Target: HAD family hydrolase, from Bacteria: MRRIVVDIDNTLWDLAPVLYERLHEASPGFPHHSQWRTWSFWKGLIPADRLYRIIRDVHMEQDTFEPYRESRDFLERLRQKGFYIIIASHREKETLASTHRWLSKHDLPFDEIHLSYDKTVLFDDCWAIVDDSPMTLEKARQAGIVRAGLKNPWNETEDHPLFTDLGEIYEYLENECATAKKG

Starting binder, a minibinder of 73 residues: RRRSRREEQEEADDLIEELIEEIRSGGDSDDLRPPLRRFAKIDNPDAREVLRRIVENSSIRGPVWDSDGRRLR

In silico complex, binder last:
Amino acid sequence: MRRIVVDIDNTLWDLAPVLYERLHEASPGFPHHSQWRTWSFWKGLIPADRLYRIIRDVHMEQDTFEPYRESRDFLERLRQKGFYIIIASHREKETLASTHRWLSKHDLPFDEIHLSYDKTVLFDDCWAIVDDSPMTLEKARQAGIVRAGLKNPWNETEDHPLFTDLGEIYEYLENECATAKKG
Amino acid sequence: RRRSRREEQEEADDLIEELIEEIRSGGDSDDLRPPLRRFAKIDNPDAREVLRRIVENSSIRGPVWDSDGRRLR
């Protein structure tokens, strides 16, 4: 069974505008998320300790937010294609209950949840990774793992398979499956 | 020359980012030791708390749950 690792933040739901609102409340003048041109968008603007506390608070409230319109269909199509779905997110263990309630509330199918700051332990058995992080995408490329992500300001200049919606990502993954069978 | 509060905060932020990058790259204890030694010299309790949380939530074999909330590993 082919294993696929699927991110949560900015992959199954739109974290960036929510995070922006919280950061702007904490630091007036914090730039809008459309201006976050690198993964390090916060440096020099807010201390790391405040950033990570705000992120943790958002994750503790995960079950109050909506997924992208296409998230359920995307995961269902992956399940129907025979993938083993691992939901993987850089989150603290204490956010598991909210995260699980959110996945259940919105009927988002999956087989495993992995909450850790280290996803590379999943690479050994992984056919594909869906993630917006330039670091994760680059590590997948170096490991020869099929990779895709949603296009965002912090990754759009990177040389990776980046798409505007999850439907396009599914089509890409399906084509990669077909190509691998012919090769 | 003693560093200002701002300079100390900037170094703490840099070290936290470096530690996160090492963890996300699958770094082992040898990779983490140099930034941790530098971090130990910074008197910033808030930054230390973030570091503690990052380390506590960085697991090579983290727990895994199924869709029913049952622990698989």

Every statement about binding below, like every structure, comes out of a computer model; nothing here has been measured in a laboratory.

## Design 1: S67H

After S67H, the binder is predicted to show parity in affinity with the incumbent, here the starting binder. Ser67 sits in the C-terminal loop, where its backbone hydrogen-bonds to the target's His100 and its side chain lies against the target's Phe110. His67 keeps no steady contact, and nearby binder residues Ile60, Val64 and Trp65 lose contacts with the target's Val121, Glu112 and Leu96. The unchanged prediction suggests that this tail adds little to binding. The starting binder remains the incumbent.

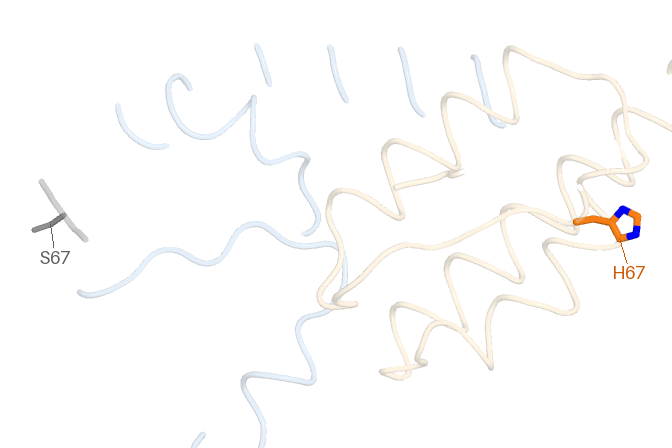
Close-up of S67H, with the old side chain gray and the new one orange; target residues, blue in these views, are too far away to be drawn. Dashes in these pictures mark polar contacts in a single prediction; the text goes by what most predictions agree on, which may be fewer bonds.

## Design 2: E17K, I23A, R53N, S59G

With E17K, I23A, R53N and S59G evaluated together, this binder is predicted to bind more weakly than the incumbent. In the incumbent, helix 1 places Glu17 in a salt bridge with the target's Lys43 and Ile23 against the target's Tyr117 and Asp118. Arg53, in helix 3, pairs with the target's Glu92, and the backbone of Ser59 hydrogen-bonds to the target's Ser116. The model gives no dependable placement for the variant, so its new contacts cannot be read. Putting Lys17 near Lys43 probably replaces attraction with repulsion, but the four effects cannot be separated. The starting binder stays the incumbent.

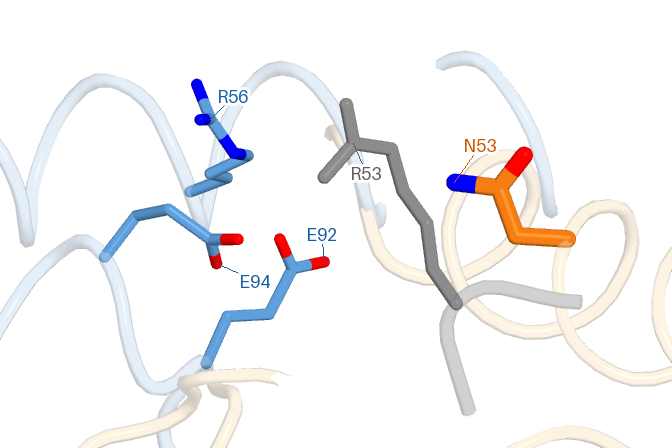
Close-up of R53N beside the target's Arg56, Glu92 and Glu94.

## Design 3: E21N

Affinity after E21N is predicted to stand above that of the incumbent. Residue 21 is on helix 1, and both the old Glu and the new Asn touch the target's Met135. Asn is smaller and uncharged, which may suit a nonpolar neighbor better than a full negative charge does. The gain comes even though the backbone of Ser59 loses its hydrogen bond to the target's Ser116. E21N is carried forward, and this binder becomes the incumbent.

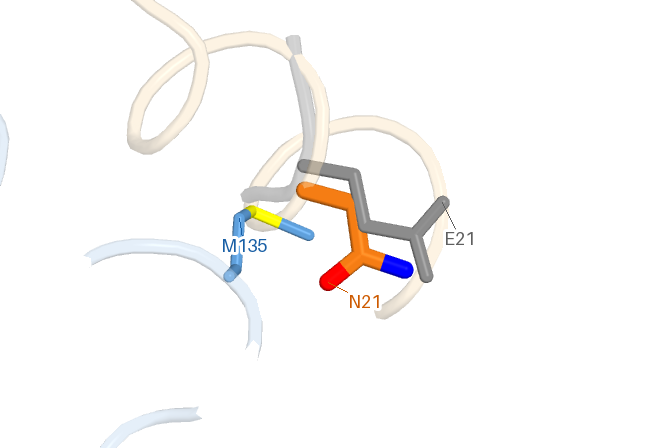
Close-up of E21N beside the target's Met135.

## Design 4: S58A

Following S58A, the binder–target complex is predicted to show unchanged binding. Ser58 lies in the loop after helix 3, only grazing the target's Ser116 and Tyr117. Ala58 makes the same light contacts and also comes near the target's Asp118. The hydroxyl group lost here was making no hydrogen bond to the target, so its removal plausibly costs little. The incumbent still carries Ser58.

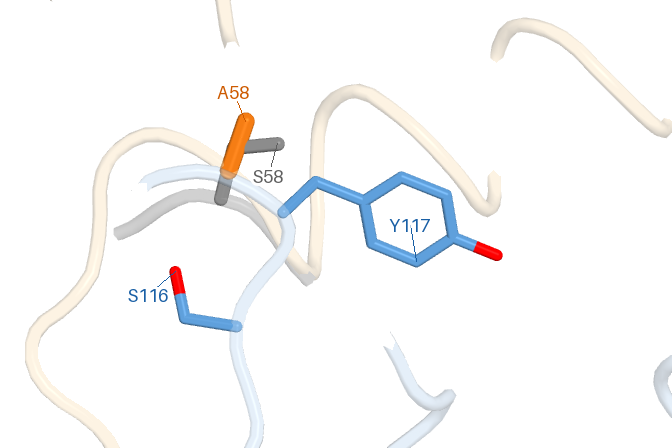
Close-up of S58A beside the target's Ser116 and Tyr117.

## Design 5: D46H

D46H yields a binder that, compared to the incumbent, is predicted to grip the target less firmly. Asp46, on helix 3, rests against the target's Asp49, and the two negative charges should repel each other. His46 has no reliably modeled position. Removing the acid might have been expected to help, so the contacts do not explain the loss. The incumbent keeps Asp46.

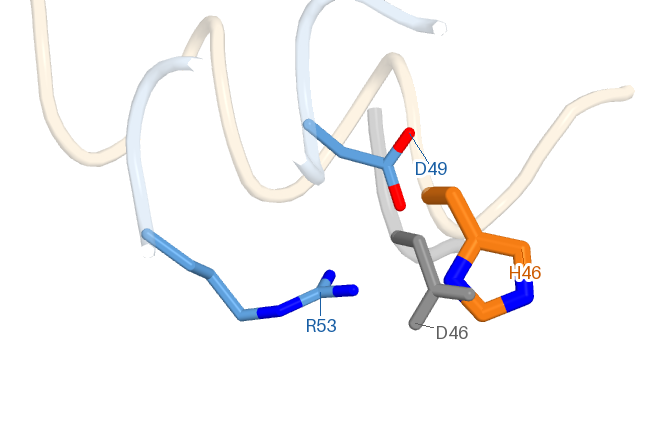
Close-up of D46H beside the target's Asp49 and Arg53.

## Design 6: D13Y

Entry for the D13Y variant of this binder. Predicted verdict: a severely impaired binder. Asp13, on helix 1, touches the target's Trp42, Pro47 and Ala48, and its side chain hydrogen-bonds to the backbone of Ala48. These contacts come despite the like charge of the target's Asp49 nearby. Tyr13 cannot be placed with confidence. A likely reason is size: a bulky aromatic ring may not fit where a small acid did. Asp13 stays in the incumbent.

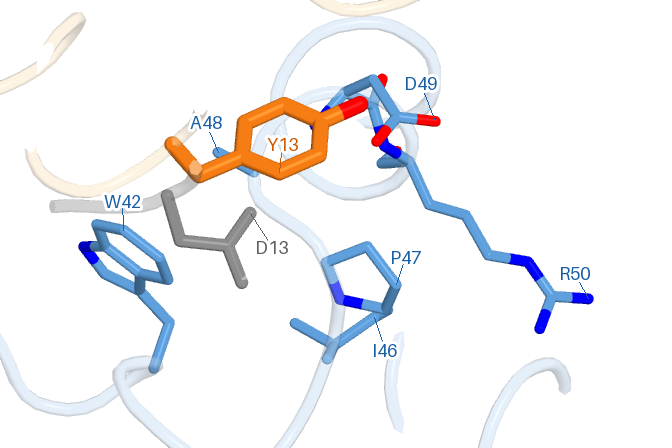
Close-up of D13Y beside the target's Trp42, Ile46, Pro47, Ala48, Asp49 and Arg50.

## Design 7: D14P, R53I, E56R, N57L

After D14P, R53I, E56R and N57L, the binder is predicted to show a large loss in affinity relative to the incumbent. Before the change, Asp14 forms a salt bridge with the target's Lys43, and Arg53 forms one with the target's Glu92. The backbone of Glu56 hydrogen-bonds to the target's Lys93. Asn57 reaches the backbone of Lys93 with its side chain, while its own backbone bonds to the target's Ser116 and Tyr117. The variant's pose is too uncertain to show what replaces all this. Loss of the two charge pairs probably contributes, though no single substitution can be blamed. None is carried forward.

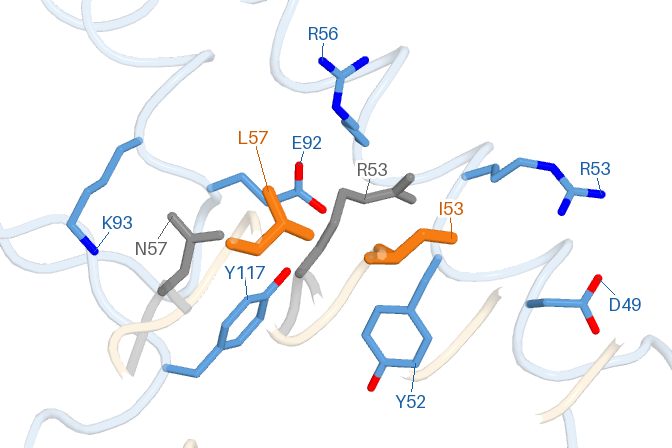
Close-up of N57L and R53I beside the target's Asp49, Tyr52, Arg53, Arg56, Glu92, Lys93 and Tyr117.

## Design 8: R24Q

With R24Q evaluated, this binder is predicted to bind more strongly than the incumbent. On helix 1, Arg24 hydrogen-bonds to the target's His90 and touches the target's Trp39 and Met135. Gln24 keeps the hydrogen bond and the Met135 contact but gives up Trp39. Elsewhere, the binder's Asn57 gains a hydrogen bond to the target's Lys93. Gln may do better because it stays polar without burying a full charge. R24Q joins E21N in the new incumbent.

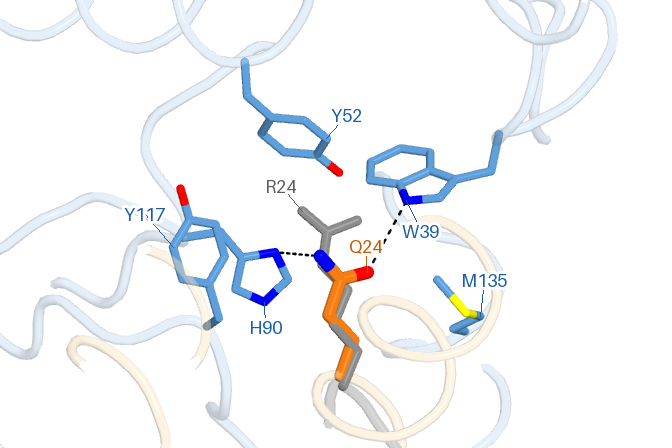
Close-up of R24Q beside the target's Trp39, Tyr52, His90, Tyr117 and Met135.

## Design 9: I20M

Affinity after I20M is predicted to stand above that of the incumbent. Ile20, on helix 1, touches only the target's Tyr52. Met20 touches both Tyr52 and Tyr117 of the target. The longer nonpolar side chain probably helps by covering more of this aromatic surface. Asn57 loses its recently gained hydrogen bond to Lys93, yet the prediction still improves. I20M is carried forward with E21N and R24Q.

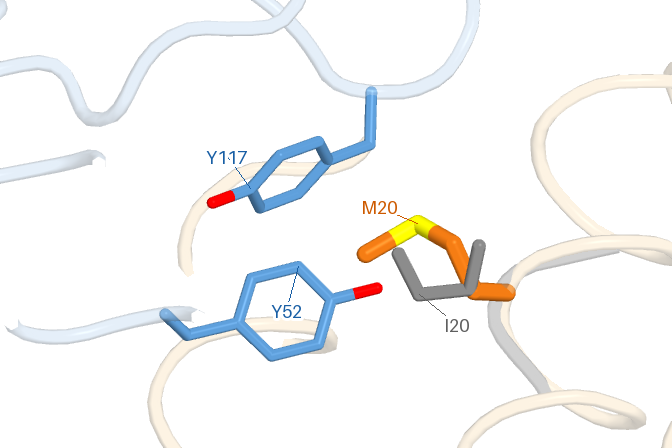
Close-up of I20M beside the target's Tyr52 and Tyr117.

## Design 10: D46A, V50L, V55L, W65Y

Following D46A, V50L, V55L and W65Y, the binder–target complex is predicted to show improved binding. On helix 3, Ala46 still touches the target's Asp49 but no longer sets a like charge beside it. Leu50 keeps Val50's contacts with the target's Asp49 and Tyr52 and adds Ala48. Residues 55 and 65 have no steady target contact before or after. Less repulsion at 46 and a larger nonpolar side chain at 50 are the likeliest contributors, but the design does not separate them. All four substitutions enter the incumbent.

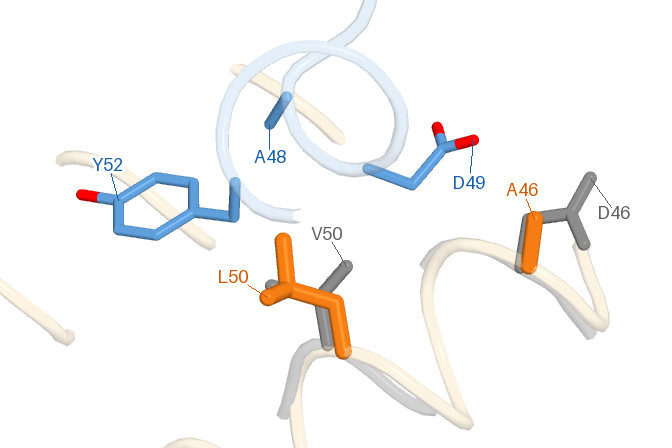
Close-up of V50L and D46A beside the target's Ala48, Asp49 and Tyr52.

## Design 11: R6H, L50P, S58R, R61Q

R6H, L50P, S58R and R61Q together yield a binder that, compared to the incumbent, is predicted to grip the target less firmly. Pro50 keeps only Asp49 of the three target residues that Leu50 touches, losing Ala48 and Tyr52. Arg58 gains backbone hydrogen bonds to the target's Tyr117 and Asp118, while residues 6 and 61 have little contact either way. The binder's Arg53 also loses its salt bridge with the target's Glu94 and now sits near the target's own Arg53. The smaller nonpolar contact at 50 may matter most, though the mixture leaves this open. The incumbent is unchanged.

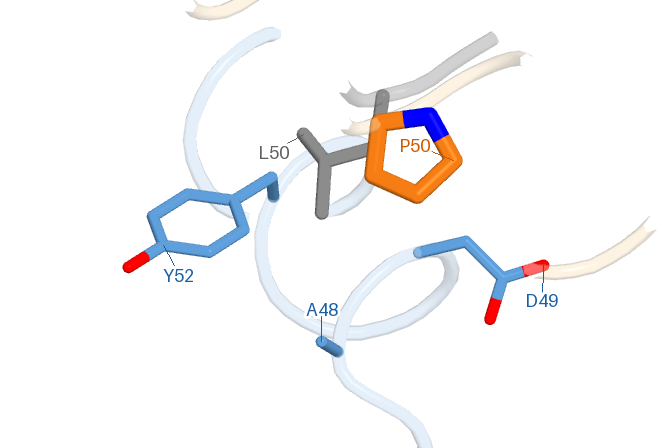
Close-up of L50P beside the target's Ala48, Asp49 and Tyr52.

## Design 12: E56P

Entry for the E56P variant of this binder. Predicted verdict: an impaired binder. Glu56, near the end of helix 3, uses its backbone to hydrogen-bond to the target's Lys93, and Pro56 loses that bond. Neighboring Asn57 also loses its contact with the target's Glu92 and its side-chain hydrogen bond to the backbone of Lys93, and Gln24 loses its bond to His90. Proline fits poorly within a helix, so it may be disturbing its neighbors. Glu56 stays in the incumbent.

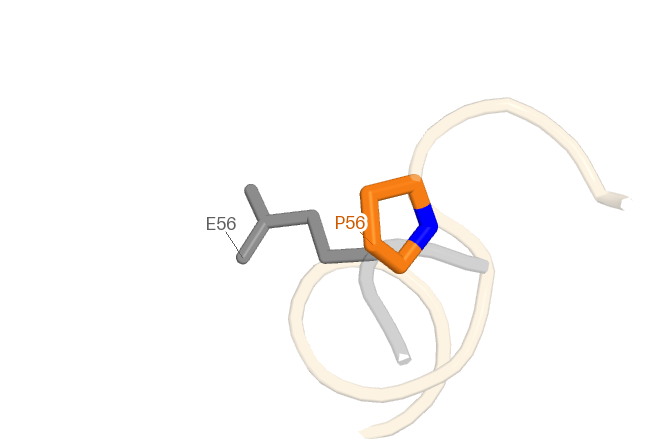
Close-up of E56P, with no target residue close enough to be drawn.

## Design 13: I42L

After I42L, the binder is predicted to show parity in affinity with the incumbent. Residue 42 is in a loop and has no steady target contact as either Ile or Leu. The two side chains are alike in size and polarity, so a small effect is unsurprising. Elsewhere, the backbone of Asn57 gains a hydrogen bond to the target's Ser116, and Pro63 comes to rest on the target's Lys93, without any predicted benefit. The incumbent retains Ile42.

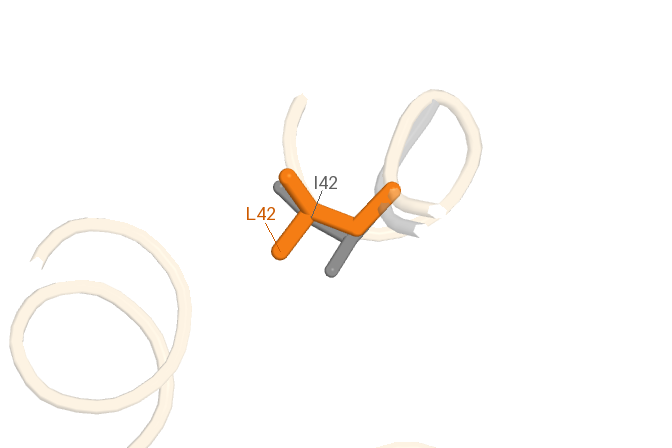
Close-up of I42L, with no target residue close enough to be drawn.

## Design 14: S58A

With S58A evaluated again, now on the current incumbent, this binder is predicted to bind as strongly as the incumbent. Ser58 only brushes the target's Ser116 and Tyr117, and Ala58 has no steady contact at all. As in the earlier background, this side chain seems to contribute little. Ser58 remains.

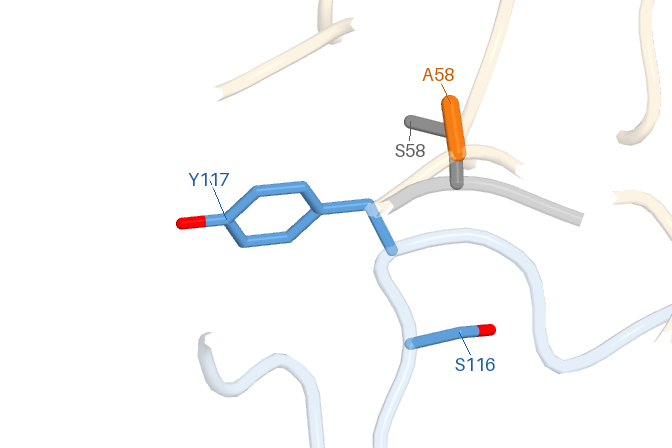
Close-up of S58A in the newer background, beside the target's Ser116 and Tyr117.

## Design 15: S67L

Affinity after S67L is predicted to stand level with that of the incumbent. In this incumbent Ser67 has no steady target contact, and Leu67 finds none either. A larger nonpolar side chain brings no evident benefit when it meets no partner. Gln24 loses a hydrogen bond to the target's Trp39, with no visible effect on the prediction. Ser67 is kept.

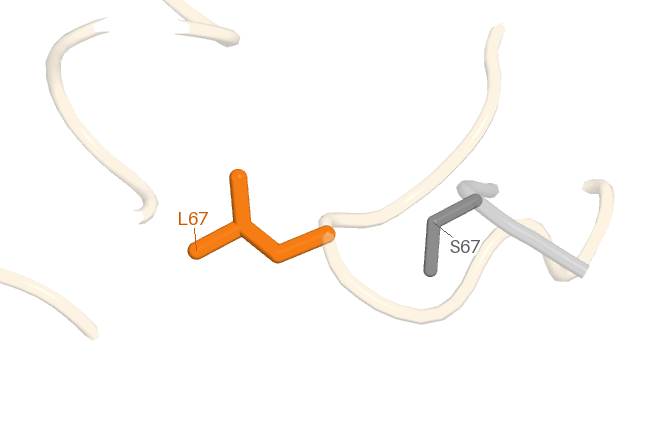
Close-up of S67L, with no target residue close enough to be drawn.

## Design 16: D14Y, Q24H, A47F, S59A

Following D14Y, Q24H, A47F and S59A, the binder–target complex is predicted to show impaired binding. Tyr14 loses Asp14's salt bridge with the target's Lys43. His24 still touches the target's His90 and Met135 and adds Tyr117, but gives up the hydrogen bonds Gln24 makes to Trp39 and His90. Phe47 only skims the target's Ala48 and Asp49. Ala59 loses both the backbone and side-chain hydrogen bonds to the target's Ser116. The lost polar contacts probably outweigh the added aromatic surface, but their shares are unknown. The incumbent stands.

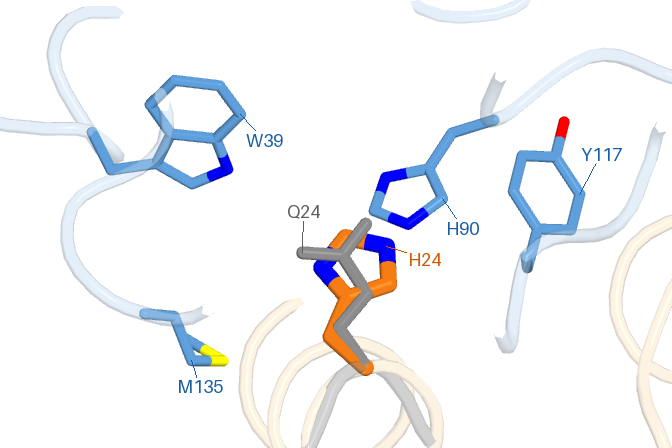
Close-up of Q24H beside the target's Trp39, His90, Tyr117 and Met135.

## Design 17: I16S, E17L, L50F, N57E

I16S, E17L, L50F and N57E yield a binder that, compared to the incumbent, is predicted to grip the target far less firmly. Ser16 barely reaches the target's Ala48, which Ile16 covers. Leu17 still touches the target's Ser40 and Trp42 but loses the hydrogen bond to Ser40 and the salt bridge with Lys43. Phe50 keeps the target's Asp49 and Tyr52 but not Ala48. Glu57 holds its bond to the backbone of Lys93, yet loses the backbone pairing with Tyr117. Losing the charge pair at 17 is one plausible cause among several. Nothing is carried forward.

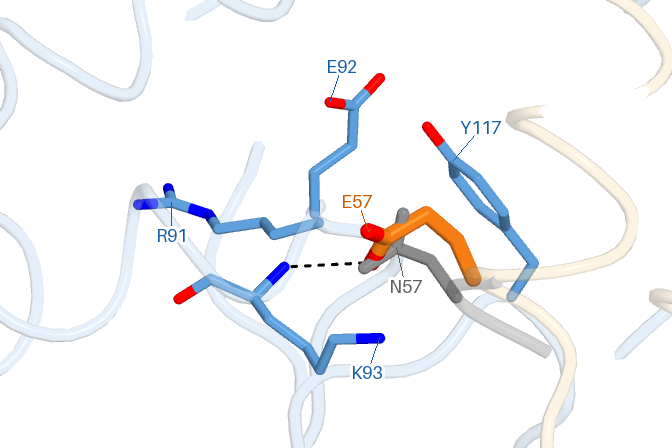
Close-up of N57E beside the target's Arg91, Glu92, Lys93 and Tyr117.

## Design 18: E56L

Entry for the E56L variant of this binder. Predicted verdict: an equivalent binder. Leu56 lies just within reach of the target's Lys93, without the steady backbone hydrogen bond seen with Glu56. That bond therefore seems dispensable on its own, and the weaker prediction for Pro56 more likely reflects its wider disturbance. Glu56 remains in the incumbent.

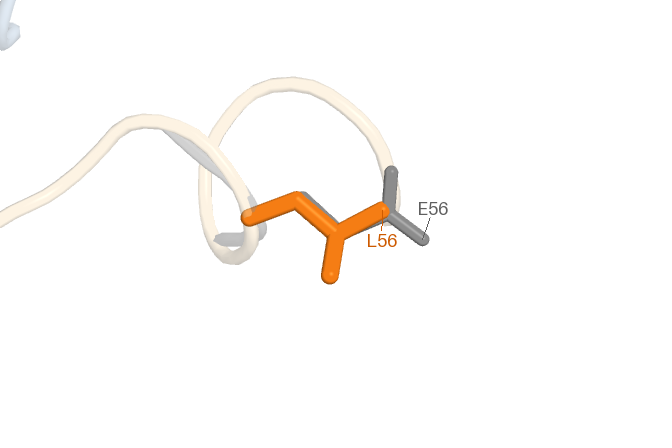
Close-up of E56L, with no target residue close enough to be drawn.

## The best design

The best binder is the one from Design 10, carrying I20M, E21N, R24Q, D46A, V50L, V55L and W65Y. It is predicted to bind far better than the starting binder, and its modeled interface is confident.

Final binder: RRRSRREEQEEADDLIEELMNEIQSGGDSDDLRPPLRRFAKIDNPAARELLRRILENSSIRGPVYDSDGRRLR

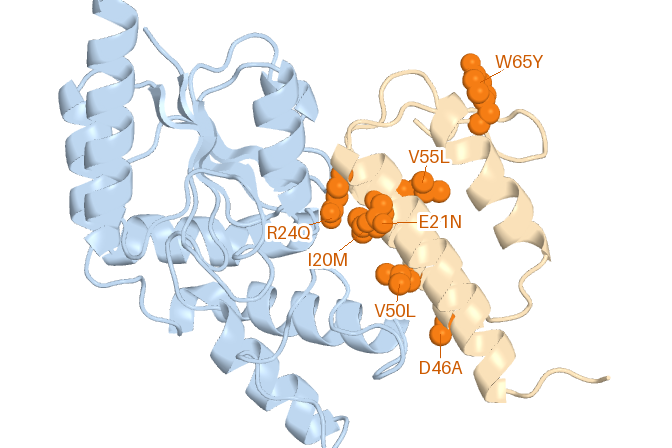
The whole final complex, with the target pale blue, the binder pale orange, and the side chains that differ from the start shown as orange spheres.

## What this target wants from a binder

The predictions favor a binder that lays helices 1 and 3 on the target and matches each patch in character. Near the target's Lys43, they favor acids at binder positions 14 and 17; every replacement tried there came in a weaker design, though always alongside other changes. Asp13 has firmer support, since D13Y alone brings a large predicted loss.

Around the target's Ala48, Tyr52 and Tyr117, nonpolar side chains look best. Met20 is favored on its own evidence. Leu50 arrived in a successful group, and both Pro50 and Phe50 appeared in weaker ones. Near the target's Asp49, a small neutral Ala46 appears in the best design, while His46 alone is unfavorable.

Beside the target's His90 and Met135, uncharged polar side chains are favored: Asn21 and Gln24 each improve the prediction alone. On helix 3, Arg53 pairs with the target's Glu92 and Glu94, and Asn57 binds the backbone of Lys93. Changes at either position appeared only in weaker designs, again in mixtures. The same caution applies to Ser59, which bonds to the target's Ser116.

Positions 42, 58 and 67 tolerate the single substitutions tried, so they offer little leverage. Position 56 accepts Leu but not Pro. Overall, the predictions advise against breaking charge pairs, forcing an aromatic ring in at position 13, or placing proline in helix 3.